Researcher: The target is the flagellar assembly factor FliW from Peptostreptococcaceae.

Its sequence: MKLNTTNFGEINIDESALINFEEGIPGFENVRRFALLQDDEMIVDWLQGIDEDIAFPVINPFAVKEDYEFKIPDADIKKLNIENQEDLLIYSIVVIPDDIKQIRTNLQAPIIINAKIKLGKQIILDDRYPLRYEFYEKVGV

The starting minibinder: SREERLKDPFYFTPERYAKVKGLDLDKIREKLYRLLYEEPGKGPPLDNYIESREKELKEAEEAGDEDRIKRLKINMP

Co-folded model of the target and the binder:
Amino acid sequence: MKLNTTNFGEINIDESALINFEEGIPGFENVRRFALLQDDEMIVDWLQGIDEDIAFPVINPFAVKEDYEFKIPDADIKKLNIENQEDLLIYSIVVIPDDIKQIRTNLQAPIIINAKIKLGKQIILDDRYPLRYEFYEKVGV
Amino acid sequence: SREERLKDPFYFTPERYAKVKGLDLDKIREKLYRLLYEEPGKGPPLDNYIESREKELKEAEEAGDEDRIKRLKINMP
Repeated sequence: MKLNTTNFGEINIDESALINFEEGIPGFENVRRFALLQDDEMIVDWLQGIDEDIAFPVINPFAVKEDYEFKIPDADIKKLNIENQEDLLIYSIVVIPDDIKQIRTNLQAPIIINAKIKLGKQIILDDRYPLRYEFYEKVGV
Repeated sequence: SREERLKDPFYFTPERYAKVKGLDLDKIREKLYRLLYEEPGKGPPLDNYIESREKELKEAEEAGDEDRIKRLKINMP
């Protein structure tokens, strides 16, 4: 299908790239269908909305914080119908502000995708991890 | 204990996720360093959604919609 996007202009999306967020993303529950856009030249990957022109830049949180660890709650394993570890994609939404030194990612609410059946969900962990983890200086160490 | 948590196949660590996905975290971290420190300003422009979020949060606060306020705050920039 063809989409007109603010960030990428006109793009073609293969239906096999669609991921369904049955409950949406918190605060954006009216957008349920997303395409995962991956490109080696991009700073991040993108969850591009299909039915509305909204896009979330996403990053691998395990590459950002070396001691980031969590259990996917049993309720979310059931809702996503997760059977195997290898079917999962794990991301966190990243904010890339004009001052790049303030780049930050949401470690409290990672996005879990069952890539086998194309279901996604943003889960909310306990408050051990911040909603706004700034990592510019951590990367430079 | 951490050893007991690691027995759960859905307890994820950087090592477990990298192994499961066949990733080289050091190469990913090197790319991230290059894009942030050596090539700044090469990302796409940020965010047509931030202004919309601030407007929606203000509207939810004016309406006293506590559940919507909570949901919007999960993903506020």

Where does the binder sit?

Modeller: It covers a broad site of strands, loops and helices, with hydrophobic patches around target F28, F62 and V139. Nothing here is measured: all structures and effects on binding are computed. Each step starts from the best design so far, the parent sequence.

Researcher: What about changing binder F to V at position 10, K to V at 21 and N to T at 75?

Modeller: The predicted effect is strongly negative. In its loop, V10 keeps target I77 but loses I82, Q85 and L88. Helical positions 21 and 75 give up hydrogen bonds to target E86 and L88, and to P26 and Q122, respectively. Any of these losses could matter.

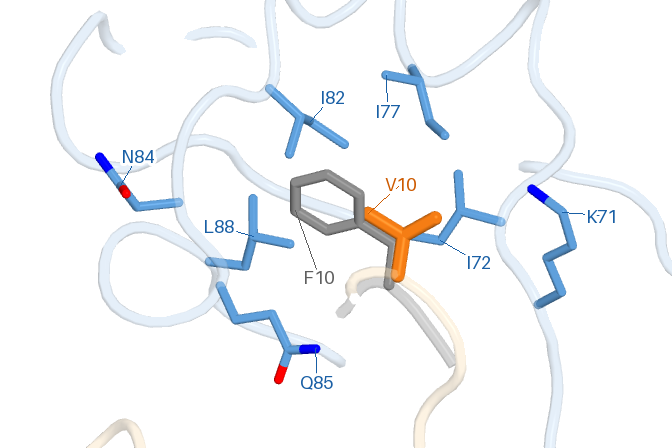
F to V at position 10, old side chain gray and new orange, with target I77, I82 and L88 in blue. These views use one predicted model apiece and draw its polar contacts as dashes; the text goes by what most predictions agree on, which may be fewer bonds.

Researcher: And Y to W at position 17, R to F at 29 and K to L at 73?

Modeller: That is a poorer predicted binder. W17 still touches target I90 but loses the hydrogen bond to its backbone, and F29 cannot make arginine's bonds to target F62 and A63. Position 73 stays peripheral. The missing bonds may explain the decline.

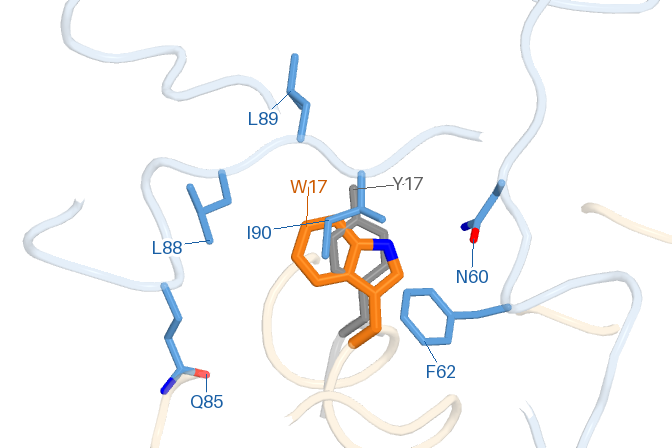
Y to W at position 17, near target F62, L89 and I90.

Researcher: What does P to G at position 14 do?

Modeller: It is predicted to be tolerated, and the parent sequence stays. Proline, in helix 2, rests against target F62 and E66, whereas glycine hardly reaches the surface, so that contact seems dispensable.

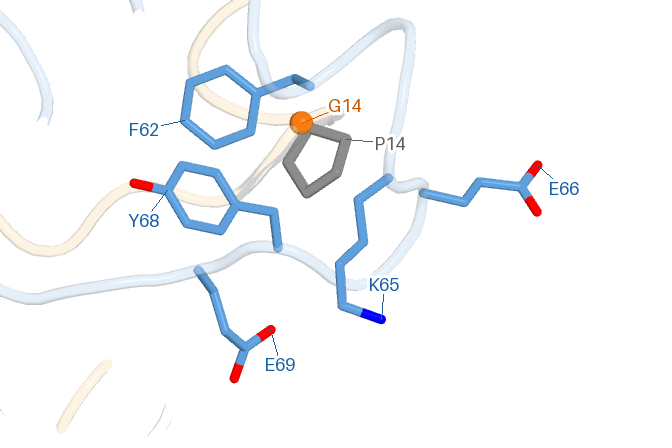
P to G at position 14, near target F62 and E66.

Researcher: And R to H at position 16?

Modeller: Predicted affinity is about the same, so arginine stays. Histidine gains a hydrogen bond to target Q85, but binder P9 and F12 lose contact with that residue, perhaps cancelling the gain.

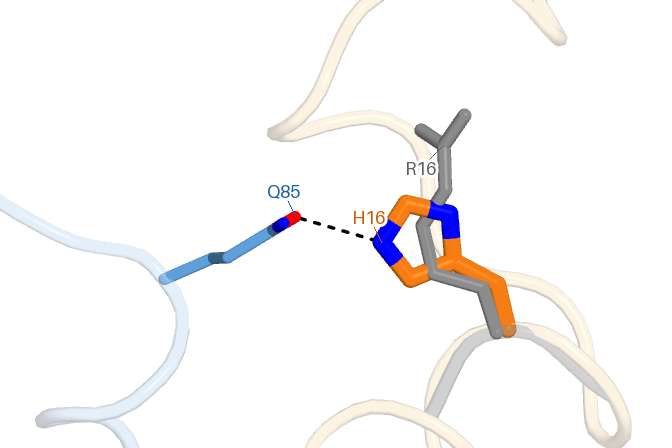
R to H at position 16, beside target Q85.

Researcher: How about T to F at position 13, P to K at 14 and I to R at 74?

Modeller: Together they are predicted to diminish binding. K14 gains a salt bridge to target E66, but F13 loosens the contact with target E69. In helix 5, R74 loses isoleucine's fit against target P26 and I124 and its backbone bond to N106.

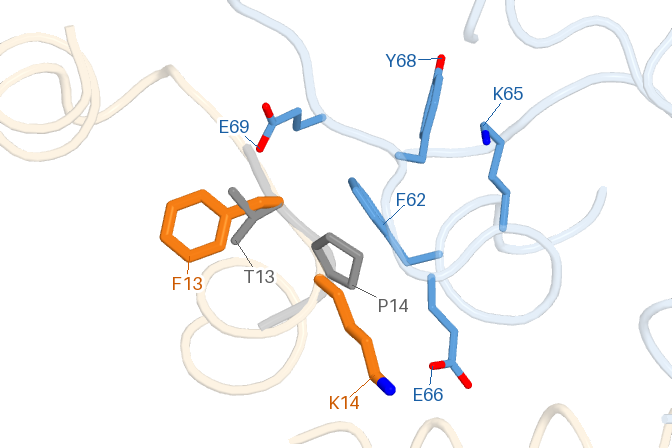
P to K at position 14 and T to F at 13, near target E66 and E69.

Researcher: What of F to H at position 10, R to I at 29 and R to K at 71?

Modeller: Predicted affinity is much lower, and the binder shifts on the target. H10, like valine, loses target I82, Q85 and L88. I29 drops arginine's hydrogen bonds, and binder K71, though still positive, loses the salt bridge to target E29.

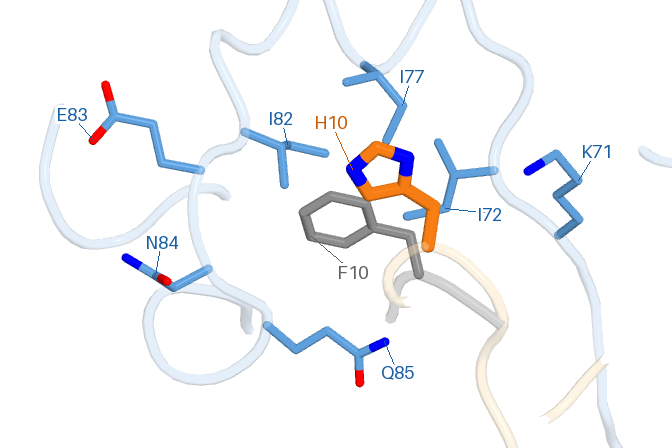
F to H at position 10, near target I77 and I82.

Researcher: And F to I at position 12, R to I at 29 and R to E at 71?

Modeller: This set is predicted to be damaging. The smaller I12 no longer reaches target Q85 and L88, I29 offers only nonpolar contact, and E71 puts a negative charge beside target E29. Their separate costs are unknown.

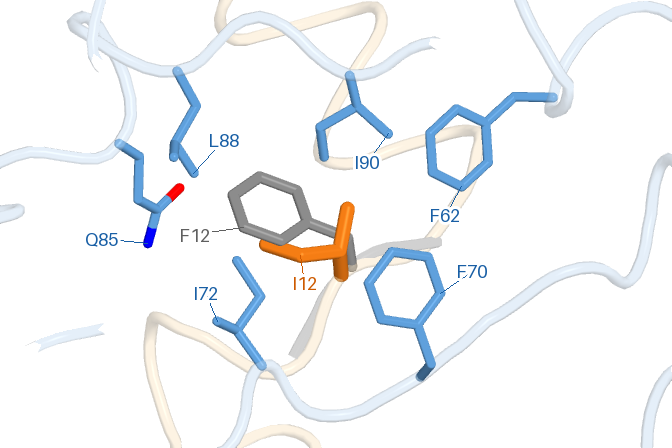
F to I at position 12, among target F62, I72 and L88.

Researcher: What about F to W at position 12, Y to R at 33 and G to L at 43?

Modeller: The predicted effect is positive, and this becomes the parent sequence. W12 keeps phenylalanine's contacts with target F62, I72, Q85, L88 and I90, perhaps filling that pocket more fully. R33 keeps target V139 but loses G140, while loop residue L43 newly reaches target I96. This step alone cannot assign the credit.

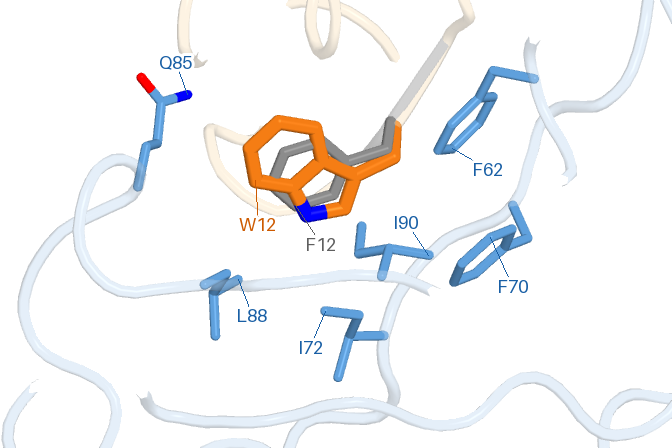
F to W at position 12, among target F62, I72 and I90.

Researcher: What if R goes back to Y at position 33?

Modeller: The predicted effect is neutral, so R33 stays. Tyrosine regains target G140 to no evident benefit, suggesting that the preceding gain comes from position 12, position 43 or both.

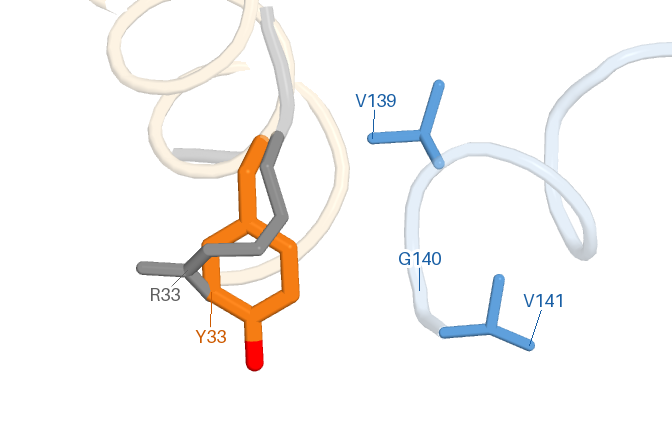
R to Y at position 33, near target V139 and G140.

Researcher: And P to R at position 14, L to P at 32 and L to A at 36?

Modeller: That is a far poorer predicted binder, and its placement shifts. R14 bonds to the backbone of target F62, but positions 32 and 36 let go of a hydrophobic surface including target I43, I100, F135 and V139. Alanine is probably too short, and proline may also distort helix 3.

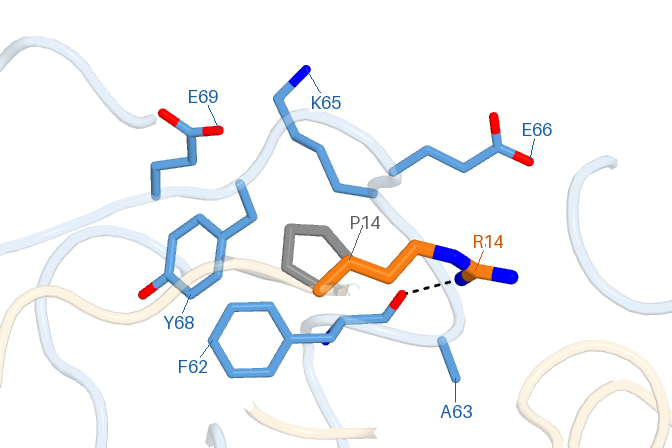
P to R at position 14, near target F62 and E66.

Researcher: How does L to S at position 46 fare?

Modeller: It is predicted to boost binding and is carried forward. Leucine only grazes target N7 and I96. Serine settles against target W46, P57 and I96, hydrogen bonding to the I96 backbone through both its own backbone and its hydroxyl. Its small size probably lets the loop approach closely.

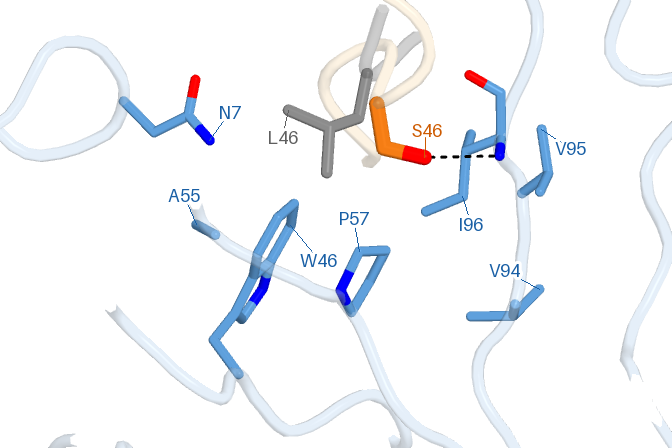
L to S at position 46, near target W46, P57 and I96.

Researcher: What does P to G at position 14 do in this parent sequence?

Modeller: Again, predicted affinity hardly moves, and proline stays. Contact with target F62 and E66 fades, and binder W12 also loses target F62, without apparent cost.

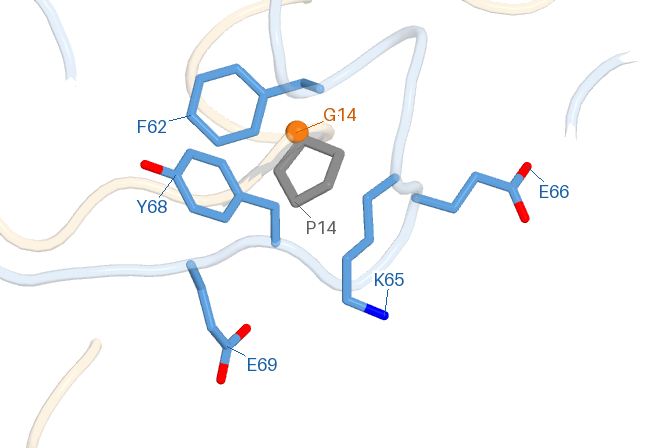
P to G at position 14, near target F62 and Y68.

Researcher: And R to I at position 33?

Modeller: The change is predicted to be tolerated but is not kept. Isoleucine leans on target V139 just as arginine and tyrosine do, so this helix 3 position seems permissive.

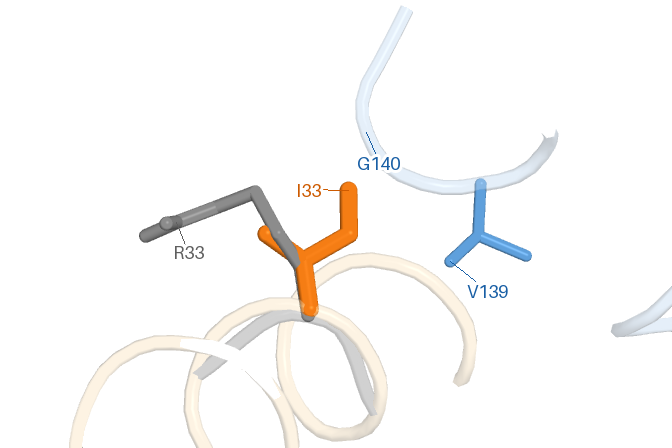
R to I at position 33, near target V139 and G140.

Researcher: What about N to F at position 75?

Modeller: Predicted affinity is lower. The ring lies against target P26, A109, Q122 and I124, but asparagine's hydrogen bonds to the P26 backbone and Q122 disappear. With no other change present, this suggests those bonds are worth more than added bulk.

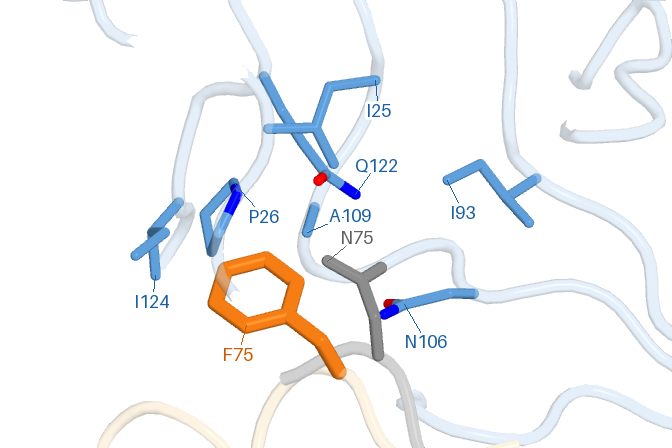
N to F at position 75, among target P26, A109 and Q122.

Researcher: And R to Y at position 53?

Modeller: This is predicted to be advantageous and joins the parent sequence. In helix 4, tyrosine keeps arginine's contact with target F28 but loses its bond to the G27 backbone. An aromatic partner may suit F28 better, and binder N48 gains a bond to target D53, though the contacts do not settle the cause.

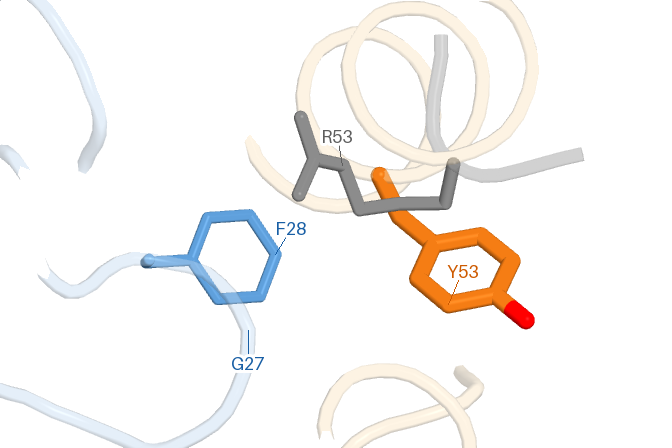
R to Y at position 53, beside target G27 and F28.

Researcher: How about Y to I at position 11, W to L at 12 and R to Y at 16?

Modeller: The predicted effect is negative. I11 keeps target K71 but loses F70 and the hydrogen bond to E69. L12 gains target F70 but loses L88, and Y16 meets target Q85. Removing the loop's aromatic rings is a plausible cause, but is not isolated.

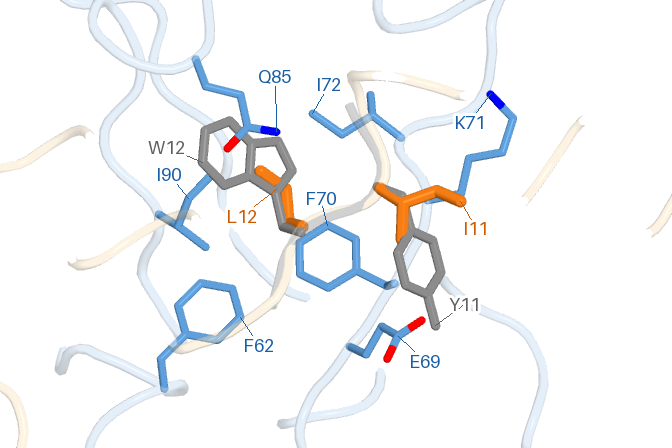
W to L at position 12 and Y to I at 11, near target E69, F70 and I72.

Researcher: And K to A at position 21, L to Q at 36 and N to Y at 75?

Modeller: They are predicted to diminish binding greatly. A21 loses lysine's bonds to the backbone of target E86 and L88. Q36 bonds to target Y136 but leaves the hydrophobic I100, I103 and F135. Y75, like phenylalanine, forfeits asparagine's hydrogen bonds.

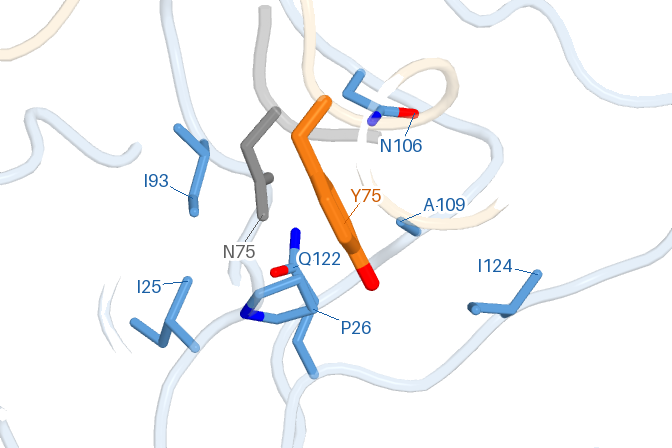
N to Y at position 75, among target P26, A109 and Q122.

Researcher: Which design ranks highest overall?

Modeller: The one with F to W at position 12, Y to R at 33, G to L at 43, L to S at 46 and R to Y at 53. It is a far better predicted binder than the start, with a confidently modelled interface.

Its sequence: SREERLKDPFYWTPERYAKVKGLDLDKIREKLRRLLYEEPGKLPPSDNYIESYEKELKEAEEAGDEDRIKRLKINMP

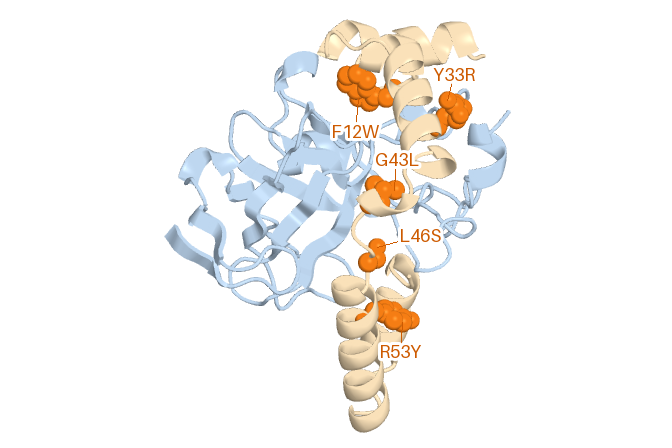
The final complex, target pale blue and binder pale orange, with side chains that differ from the start as orange spheres.

Researcher: What does this target want from a binder?

Modeller: The clearest evidence comes from single changes. The predictions favor a small serine at position 46 to bond with the backbone of target I96, tyrosine at 53 against target F28, and asparagine at 75 to bond with target P26 and Q122.

Less certainly, the combined changes favor aromatic rings at binder positions 10 to 12 and hydrophobic side chains at L32, L36 and I74. They also support keeping binder Y17, K21 and R29 for hydrogen bonds to the target's backbone, and R71 opposite target E29. Position 33 accepts varied side chains, while 14 tolerates glycine and 16 histidine.

The predictions argue against shrinking the aromatic anchors, putting proline, alanine or a polar residue in place of those leucines, placing an acid beside target E29, and trading well-placed hydrogen bonds for bulk at position 75.